User: The site on gamma-aminobutyric acid receptor-associated protein mixes exposed hydrophobic side chains, charges of both signs and a tail with open backbone groups. How can an antibody Fv cover the greasy parts without stranding the polar ones?

The target is: MKFVYKEEHPFEKRRSEGEKIRKKYPDRVPVIVEKAPKARIGDLDKKKYLVPSDLTVGQFYFLIRKRIHLRAEDALFFFVNNVIPPTSATMGQLYQEHHEEDFFLYIAYSDESVYGL

The starting Fv is: VH: DVQLQESGPSLVKPSQTLSLTCSVTGDTRRFEVASWIRKFPGNRLEYMGYVAPQPPPYYNPSLKSRISITRDTSKNQYYLDLNSVTTEDTATYYCANLGLAYWGQGTLVTVSA VL: DIVLTQSPATLSVTPGNSVSLSCRASQSIKDYLHWYQQKSHESPRLLIKFANERLSGIPSRFSGSGSGTDFTLSINSVETEDFGMYFCQQVYEKPLTFGGGTKLEIK

Predicted starting complex, target first:
Amino acid sequence: MKFVYKEEHPFEKRRSEGEKIRKKYPDRVPVIVEKAPKARIGDLDKKKYLVPSDLTVGQFYFLIRKRIHLRAEDALFFFVNNVIPPTSATMGQLYQEHHEEDFFLYIAYSDESVYGL
Amino acid sequence: DVQLQESGPSLVKPSQTLSLTCSVTGDTRRFEVASWIRKFPGNRLEYMGYVAPQPPPYYNPSLKSRISITRDTSKNQYYLDLNSVTTEDTATYYCANLGLAYWGQGTLVTVSA
Amino acid sequence: DIVLTQSPATLSVTPGNSVSLSCRASQSIKDYLHWYQQKSHESPRLLIKFANERLSGIPSRFSGSGSGTDFTLSINSVETEDFGMYFCQQVYEKPLTFGGGTKLEIK
């Protein structure tokens, strides 16, 4: 997936920011969250989040559902490197495994009109 | 990479509950959502529903309250229960991921007295 | 429910020739249509997502086109391995529905 954040911010600036955040907040992880291109779901008003490392993926779902005003019956799926992460994983574990060279973790979100994986 | 295997009875009597298991092996991190699809005699496909970490399971309205899809992530297994079956539920049942890019081999279930 | 009508029901072709398979939706589904191939005794295989996006590993002789209500799967220079059933599926609204299929067979 192609993230708008990467198109709007040069790599060197992203890497510098990500590295600074990780050094200043070692118990948190910087995350970029964007809607998948084909998703028919609400928009987020911001892309960049600084989340506690011990927050579970399941808890992060809840936070994003509230920010895009989803009802309990509405679908929400996360994709990291085109796979759905396990809800029992922590954001810190997900970051360690999947962060990019700019020190950000990139997450796409979608409804059932899926991204094809 | 990822392998899916449906298992369960091949013959079920009318009015009983059809229960199937989807076992996922290999790179299970690619497989947090299971869909169930069935193919009737005559090549008609029906999307039955899915279970996911979030939200609650989705069920096709055509199955109303007869269907239950559940998961056990510790075993990498997903389950289909279809209550009160009739001969019209005779089909090949497949499990798959949400995007239907990975499918099991399918299991034929015949509903017959 | 959105009904997908596939035509023809059966399409006979000599290997090496090109074919087009039709899928028509009962209402606009934009480009929210997927194409599957199912050979005898096999599970369905996703070929094309979102009308025209070929999955990795799918031969370039397969291509999809269309939007709205009319969609086409094209196979340039059919090979013997291509014979089987082809299904379209809409992912625009629930319940997700499939077309009735087109059987591609040797002429």

Expert: It needs both shape fit and well-placed polar partners. At the start, heavy-chain loops surround target Phe77, light-chain residues meet target Lys38 and Arg40, and both chains reach the tail, Glu112 to Leu117. Numbering runs sequentially along each chain, without an antibody scheme. All structures and outcomes here are computed, and none has been checked by experiment.

User: What comes of heavy Tyr50 to Ile, light Tyr32 to Ser and light Phe50 to Glu?

Expert: This mutant is far inferior to the start by the score, with no reliable pose. Heavy Tyr50 originally touches target Phe77 and Glu112, light Tyr32 meets target Lys38 and Arg40, and light Phe50 rests on target Lys38 and Val114. Removing these rings probably strips away too much contact surface.

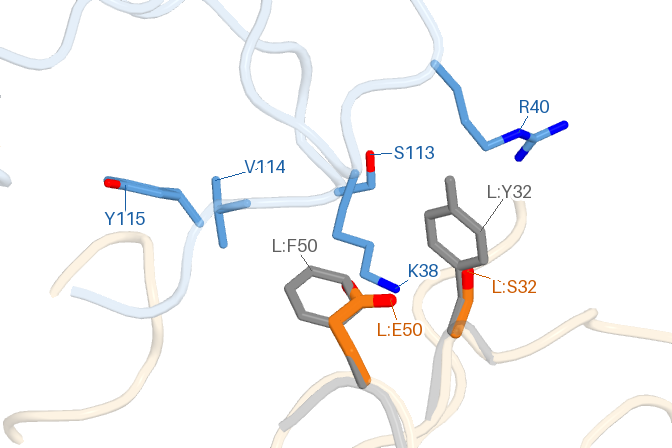
Light Phe50 to Glu and Tyr32 to Ser, overlaid on the earlier pose near target Lys38, Arg40 and Val114, with old side chains gray, new ones orange and target residues blue. Only one of the repeated predictions is pictured each time, with dashes for its possible hydrogen bonds; the description keeps to bonds found in a majority of the models.

User: And heavy Tyr50 to Phe with light Tyr32 to Phe?

Expert: The pair underperforms badly in silico and cannot be placed with confidence. Heavy Tyr50 hydrogen-bonds to target Glu112, and light Tyr32 to the target Lys38 backbone. Only the hydroxyls are removed, so at least one of them seems to matter.

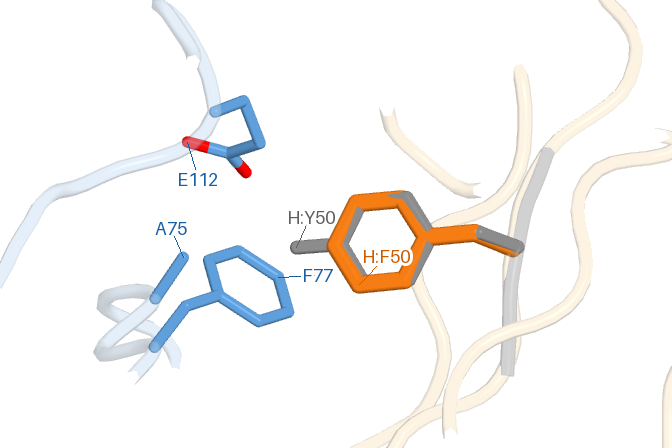
Heavy Tyr50 to Phe, overlaid on the earlier pose near target Phe77 and Glu112.

User: What about light Asp31 to Pro and light Tyr92 to Asp?

Expert: They are computed to be strongly unfavorable, and the pose becomes uncertain. Asp31 forms a salt bridge with target Lys38, which proline cannot. Tyr92 lies against target Arg40 and hydrogen-bonds to it through its own backbone; aspartate offers a complementary charge but much less surface.

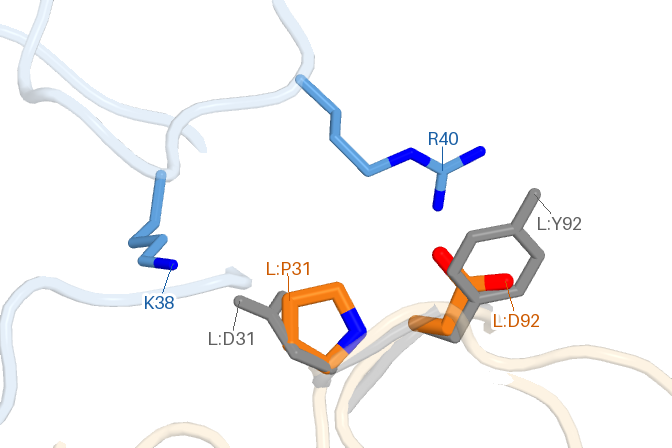
Light Tyr92 to Asp and Asp31 to Pro, overlaid on the earlier pose near target Lys38 and Arg40.

User: How do heavy Ala101 to Phe and light Lys49 to His fare?

Expert: By the score they are much inferior, leaving no dependable structure. Ala101 touches target Leu117, while Lys49, a framework residue, hydrogen-bonds to the target Tyr115 backbone. Histidine may fall short of that backbone, or phenylalanine may fit poorly beside the tail.

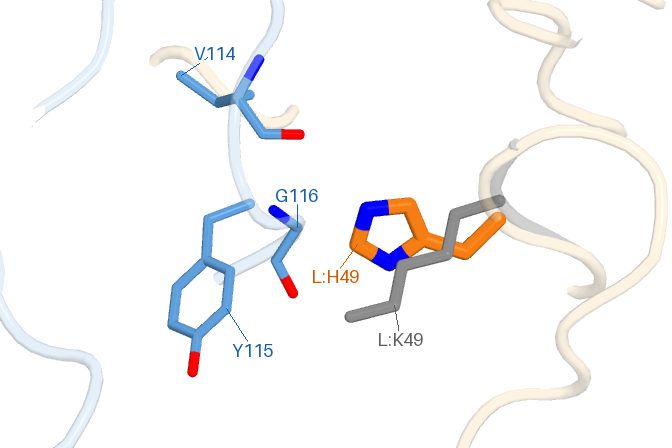
Light Lys49 to His, overlaid on the earlier pose near target Val114, Tyr115 and Gly116.

User: Suppose light Tyr32 and light Tyr92 both go to Arg?

Expert: That mutant heavily underperforms the start in silico and has no trustworthy pose. Both tyrosines lie against target Arg40, with Lys38 nearby, so the arginines would plausibly be repelled by an already positive patch.

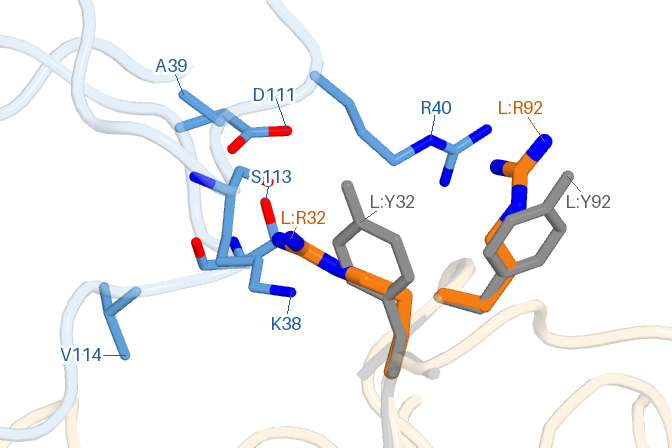
Light Tyr32 to Arg and Tyr92 to Arg, overlaid on the earlier pose near target Lys38 and Arg40.

User: What happens with heavy Arg30 to Gly, Glu32 to Asp and Val33 to Asn?

Expert: The set is computed to be very unfavorable, with its placement unresolved. Arg30 covers target Val83, Glu32 meets target Ile84 and Pro86, and Val33 touches target Phe77. Shorter or more polar side chains likely cover this hydrophobic surface poorly.

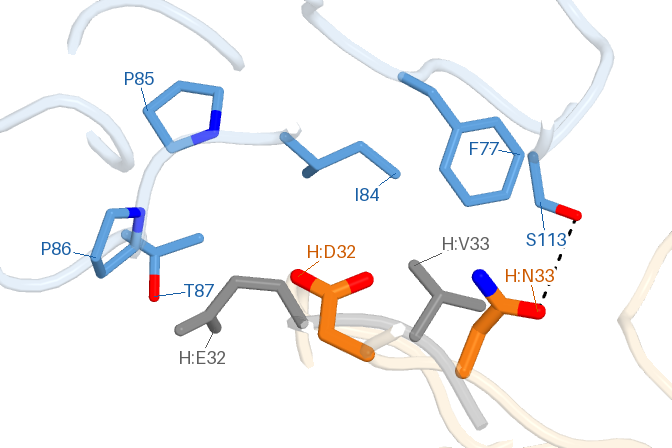
Heavy Glu32 to Asp and Val33 to Asn near target Phe77, Ile84 and Pro86.

User: And heavy Pro56 to Ile with light Tyr32 to Phe?

Expert: This mutant is markedly inferior by the score, and no firm pose emerges. Pro56 only grazes target Ala72, though it may shape its loop. Losing the Tyr32 hydroxyl beside target Lys38 is again a suspect, but is not tested alone.

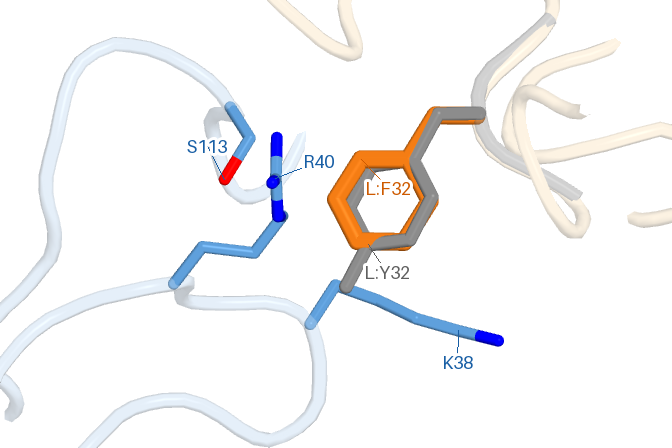
Light Tyr32 to Phe, overlaid on the earlier pose near target Lys38 and Arg40.

User: What of heavy Pro56 to Ile, heavy Asn97 to Tyr and light Phe50 to Glu?

Expert: In silico they underperform by a wide margin, without a credible pose. Asn97 hydrogen-bonds to the target Leu117 backbone, a job that bulky tyrosine may not manage. Glutamate would also put charge where Phe50 meets target Val114, and Pro56 no longer stiffens its loop.

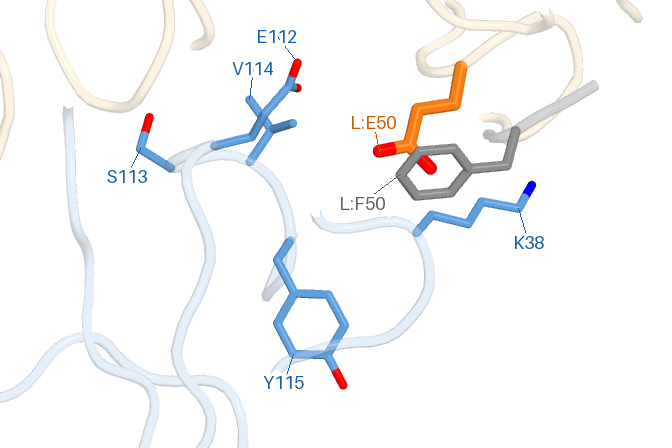
Light Phe50 to Glu near target Lys38, Val114 and Tyr115.

User: How about heavy Gly99 to Ser, light Asp31 to Leu and light Phe50 to Leu?

Expert: These are computed to be highly unfavorable, and the docking is uncertain. Gly99 just brushes target Val114 and Leu117. The leucines remove both a countercharge and a flat ring from target Lys38, which may explain the loss.

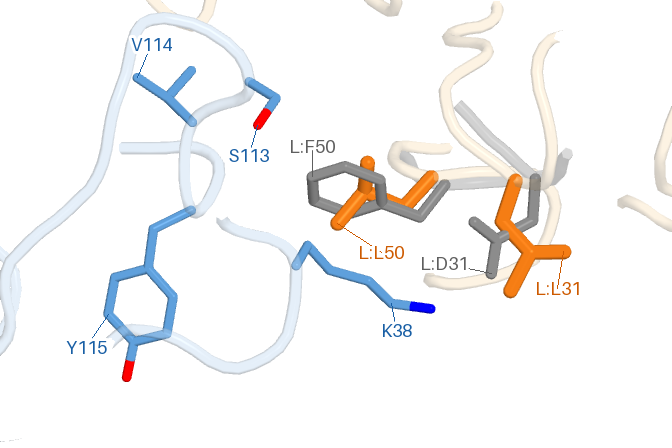
Light Phe50 to Leu and Asp31 to Leu, overlaid on the earlier pose near target Lys38 and Val114.

User: And light Tyr32 to Phe, Phe50 to Leu and Tyr92 to Arg?

Expert: The mutant is greatly inferior by the score and lacks a reliable pose. It removes a hydroxyl and a ring beside target Lys38 and adds positive charge beside target Arg40; any of these could contribute.

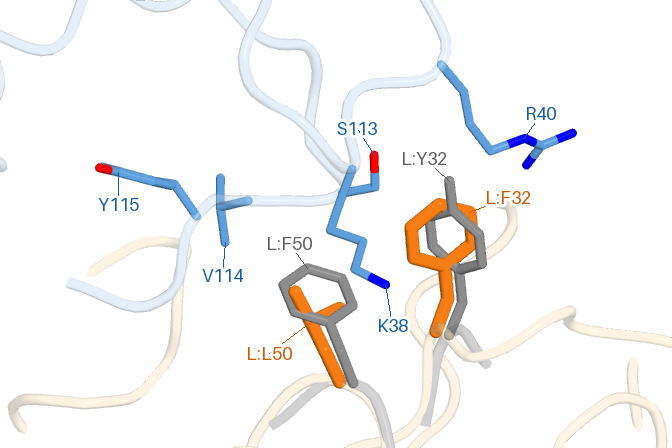
Light Phe50 to Leu and Tyr32 to Phe, overlaid on the earlier pose near target Lys38, Arg40 and Val114.

User: What do heavy Leu98 to Ile, heavy Ala101 to Pro and light Tyr32 to Glu do?

Expert: They underperform severely in silico, with no settled placement. Leu98 fits against target Phe77 and Val114, and Ala101 against target Leu117, so altered branching and a proline may distort that loop. Glutamate matches the charge of target Arg40 but cannot reproduce tyrosine's ring.

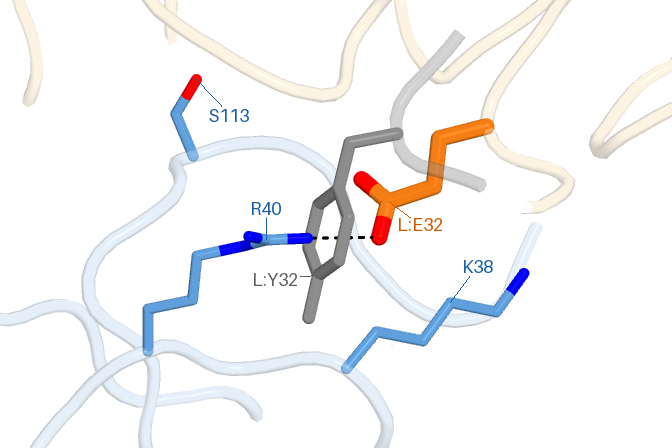
Light Tyr32 to Glu near target Lys38 and Arg40.

User: What about heavy Pro55 to Asn and light Leu96 to Phe?

Expert: This mutant is superior by the score and becomes the best design so far. Pro55 rests on target Ala75, whereas Asn55 hydrogen-bonds to the target Leu76 backbone. Leu96 has no consistent contact, but Phe96 reaches target Glu112. Heavy Gln54 also gains contact with target Thr87, and light Gln89 a hydrogen bond to target Tyr115. Either substitution could be responsible, and both carry forward.

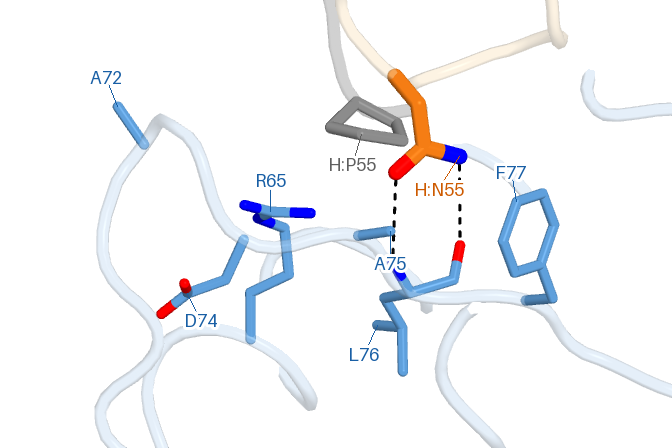
Heavy Pro55 to Asn near target Ala75, Leu76 and Phe77.

User: From there, what of heavy Val33 to Trp, heavy Gly99 to Gln and light Lys94 to Tyr?

Expert: Against the best design so far, they are computed to be sharply unfavorable, with no convincing pose. Tyrosine gives up the Lys94 salt bridge to target Glu112. Tryptophan may crowd target Phe77, and glutamine may obstruct the tail where Gly99 skims target Tyr115 and Gly116.

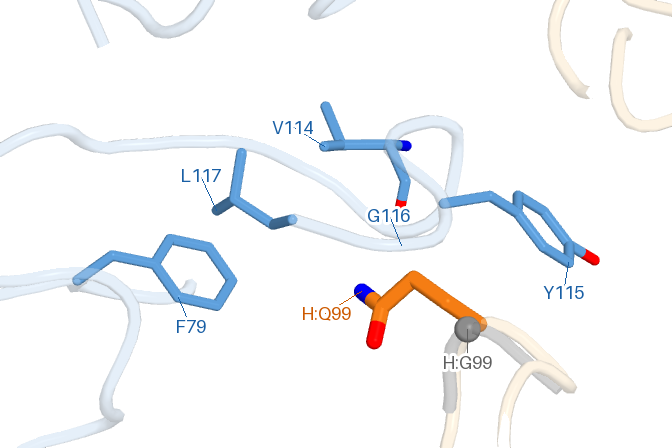
Heavy Gly99 to Gln, overlaid on the earlier pose near target Tyr115, Gly116 and Leu117.

User: And heavy Glu32 to Gln, heavy Ala101 to Arg and light Phe96 to Lys?

Expert: The mutant outperforms the best design so far in silico and replaces it. Gln32 keeps the contact with target Ile84. Ala101 has no lasting contact at this stage, while Arg101 hydrogen-bonds to the target Gly116 backbone and lies along Gly116 and Leu117. Lys96 trades target Glu112 for contact and a hydrogen bond with target Tyr115, as light Gln89 loses its bond there. Heavy Pro53 and Gln54 pick up target Thr87 and Gly58, respectively.

Long, positive hydrogen-bond donors plausibly suit a tail ending in a carboxylate, though no substitution is isolated. All three carry forward.

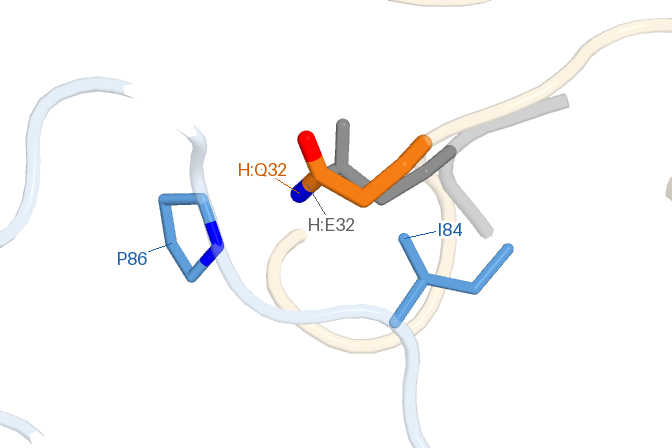
Heavy Glu32 to Gln near target Ile84 and Pro86.

User: How do heavy Gln32 to Met, heavy Val33 to Gln and light Phe50 to Trp compare?

Expert: They are far inferior by the score, and the pose is undetermined. The existing residues touch target Ile84, Phe77 and Lys38, respectively. Glutamine may be too polar for Phe77, or tryptophan too large beside Lys38.

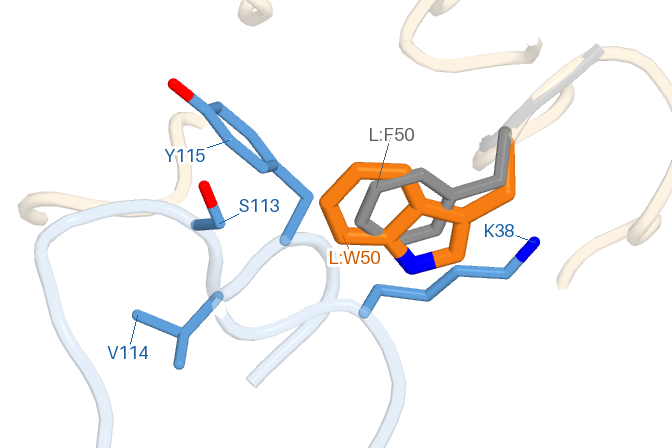
Light Phe50 to Trp, overlaid on the earlier pose near target Lys38 and Val114.

User: What comes of heavy Pro56 to Thr, heavy Leu98 to Phe and light Glu93 to Asp?

Expert: The combination is computed to be strongly unfavorable, and the Fv sits differently. Thr56 loses proline's contact with target Glu73. Phe98 touches target Ala75 and Glu112 as well as leucine's partner, Phe77. Glu93 only skirts target Arg40, whereas Asp93 forms a salt bridge with target Arg71. These new contacts belong to another pose and do not by themselves explain the drop.

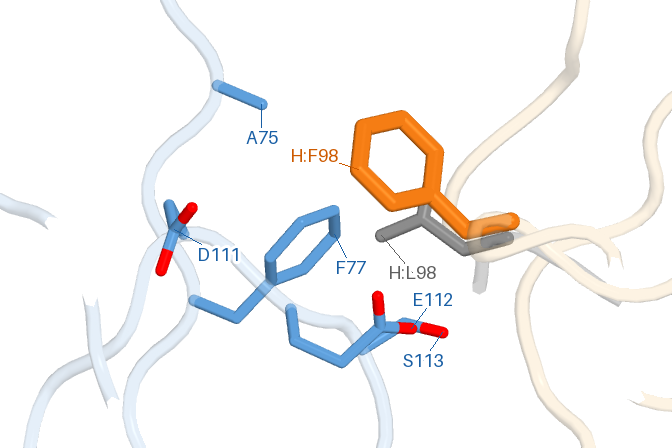
Heavy Leu98 to Phe near target Ala75, Phe77 and Glu112, with the old binder overlaid on the new pose.

User: What about heavy Gln32 to Glu with heavy Asn55 to Ala?

Expert: This mutant substantially underperforms in silico. Glu32 still touches target Ile84, but Ala55 only grazes target Ala75, giving up asparagine's backbone hydrogen bond to target Leu76 and its contact with Phe77. Heavy Tyr50 loses its bond to target Glu112, and heavy Gln54 and Pro56 lose target Gly58 and Glu73. New tail contacts from heavy Val33, Asn97 and Leu98 evidently do not compensate. Asn55 looks like a loop anchor, although the restored charge at heavy position 32 may also matter.

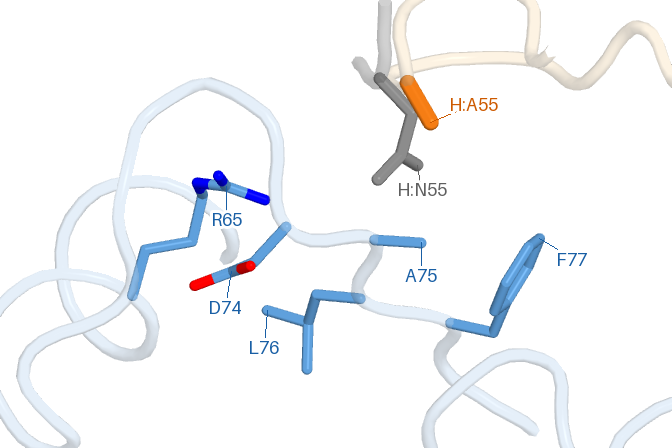
Heavy Asn55 to Ala near target Ala75, Leu76 and Phe77.

User: And heavy Ala52 to Ser, light Tyr32 to Leu and light Tyr92 to Leu?

Expert: By the score this is much inferior, with no dependable pose. Serine brings a hydroxyl to where Ala52 touches target Phe77. The leucines probably cannot replace the flat rings against target Arg40, and Leu32 has no hydroxyl for the target Lys38 backbone.

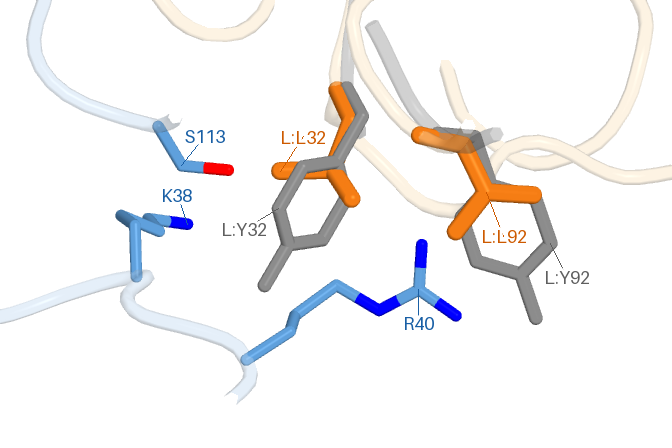
Light Tyr32 to Leu and Tyr92 to Leu, overlaid on the earlier pose near target Lys38 and Arg40.

User: Which design is best overall?

Expert: The one carrying heavy Glu32 to Gln, Pro55 to Asn and Ala101 to Arg, plus light Leu96 to Lys by way of Phe. It is far superior to the start by the score, with a confidently predicted interface.

Its sequence is: VH: DVQLQESGPSLVKPSQTLSLTCSVTGDTRRFQVASWIRKFPGNRLEYMGYVAPQNPPYYNPSLKSRISITRDTSKNQYYLDLNSVTTEDTATYYCANLGLRYWGQGTLVTVSA VL: DIVLTQSPATLSVTPGNSVSLSCRASQSIKDYLHWYQQKSHESPRLLIKFANERLSGIPSRFSGSGSGTDFTLSINSVETEDFGMYFCQQVYEKPKTFGGGTKLEIK

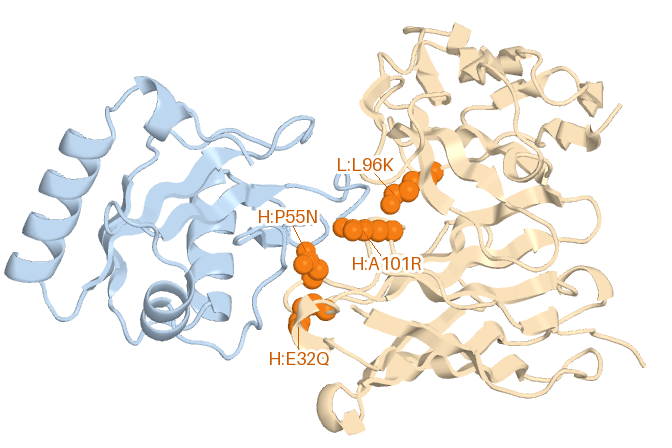
The whole final complex, with the target pale blue, the binder pale orange and side chains that differ from the start as orange spheres.

User: So what does this target want from a binder?

Expert: Around target Phe77, the predictions favor compact nonpolar side chains at heavy Val33, Ala52 and Leu98, with heavy Tyr50 bonding to target Glu112 and heavy Asn55 to the target Leu76 backbone. At target Lys38 and Arg40, they favor the rings of light Tyr32, Phe50 and Tyr92 and the negative charge of light Asp31.

Along the tail they favor polar partners: light Lys94 for target Glu112, light Lys49 and Lys96 for Tyr115, and heavy Arg101 and Asn97 for Gly116 and Leu117. Heavy Gly99 bonds backbone to backbone with target Gly116, while heavy Leu100 and light His34, Leu46 and Val91 surround target Tyr115.

Because substitutions come in groups, individual roles remain inferences. The predictions argue against removing the tyrosine hydroxyls or salt bridges, adding positive charge beside target Arg40, and putting bulkier or more polar side chains in place of the compact ones around target Phe77.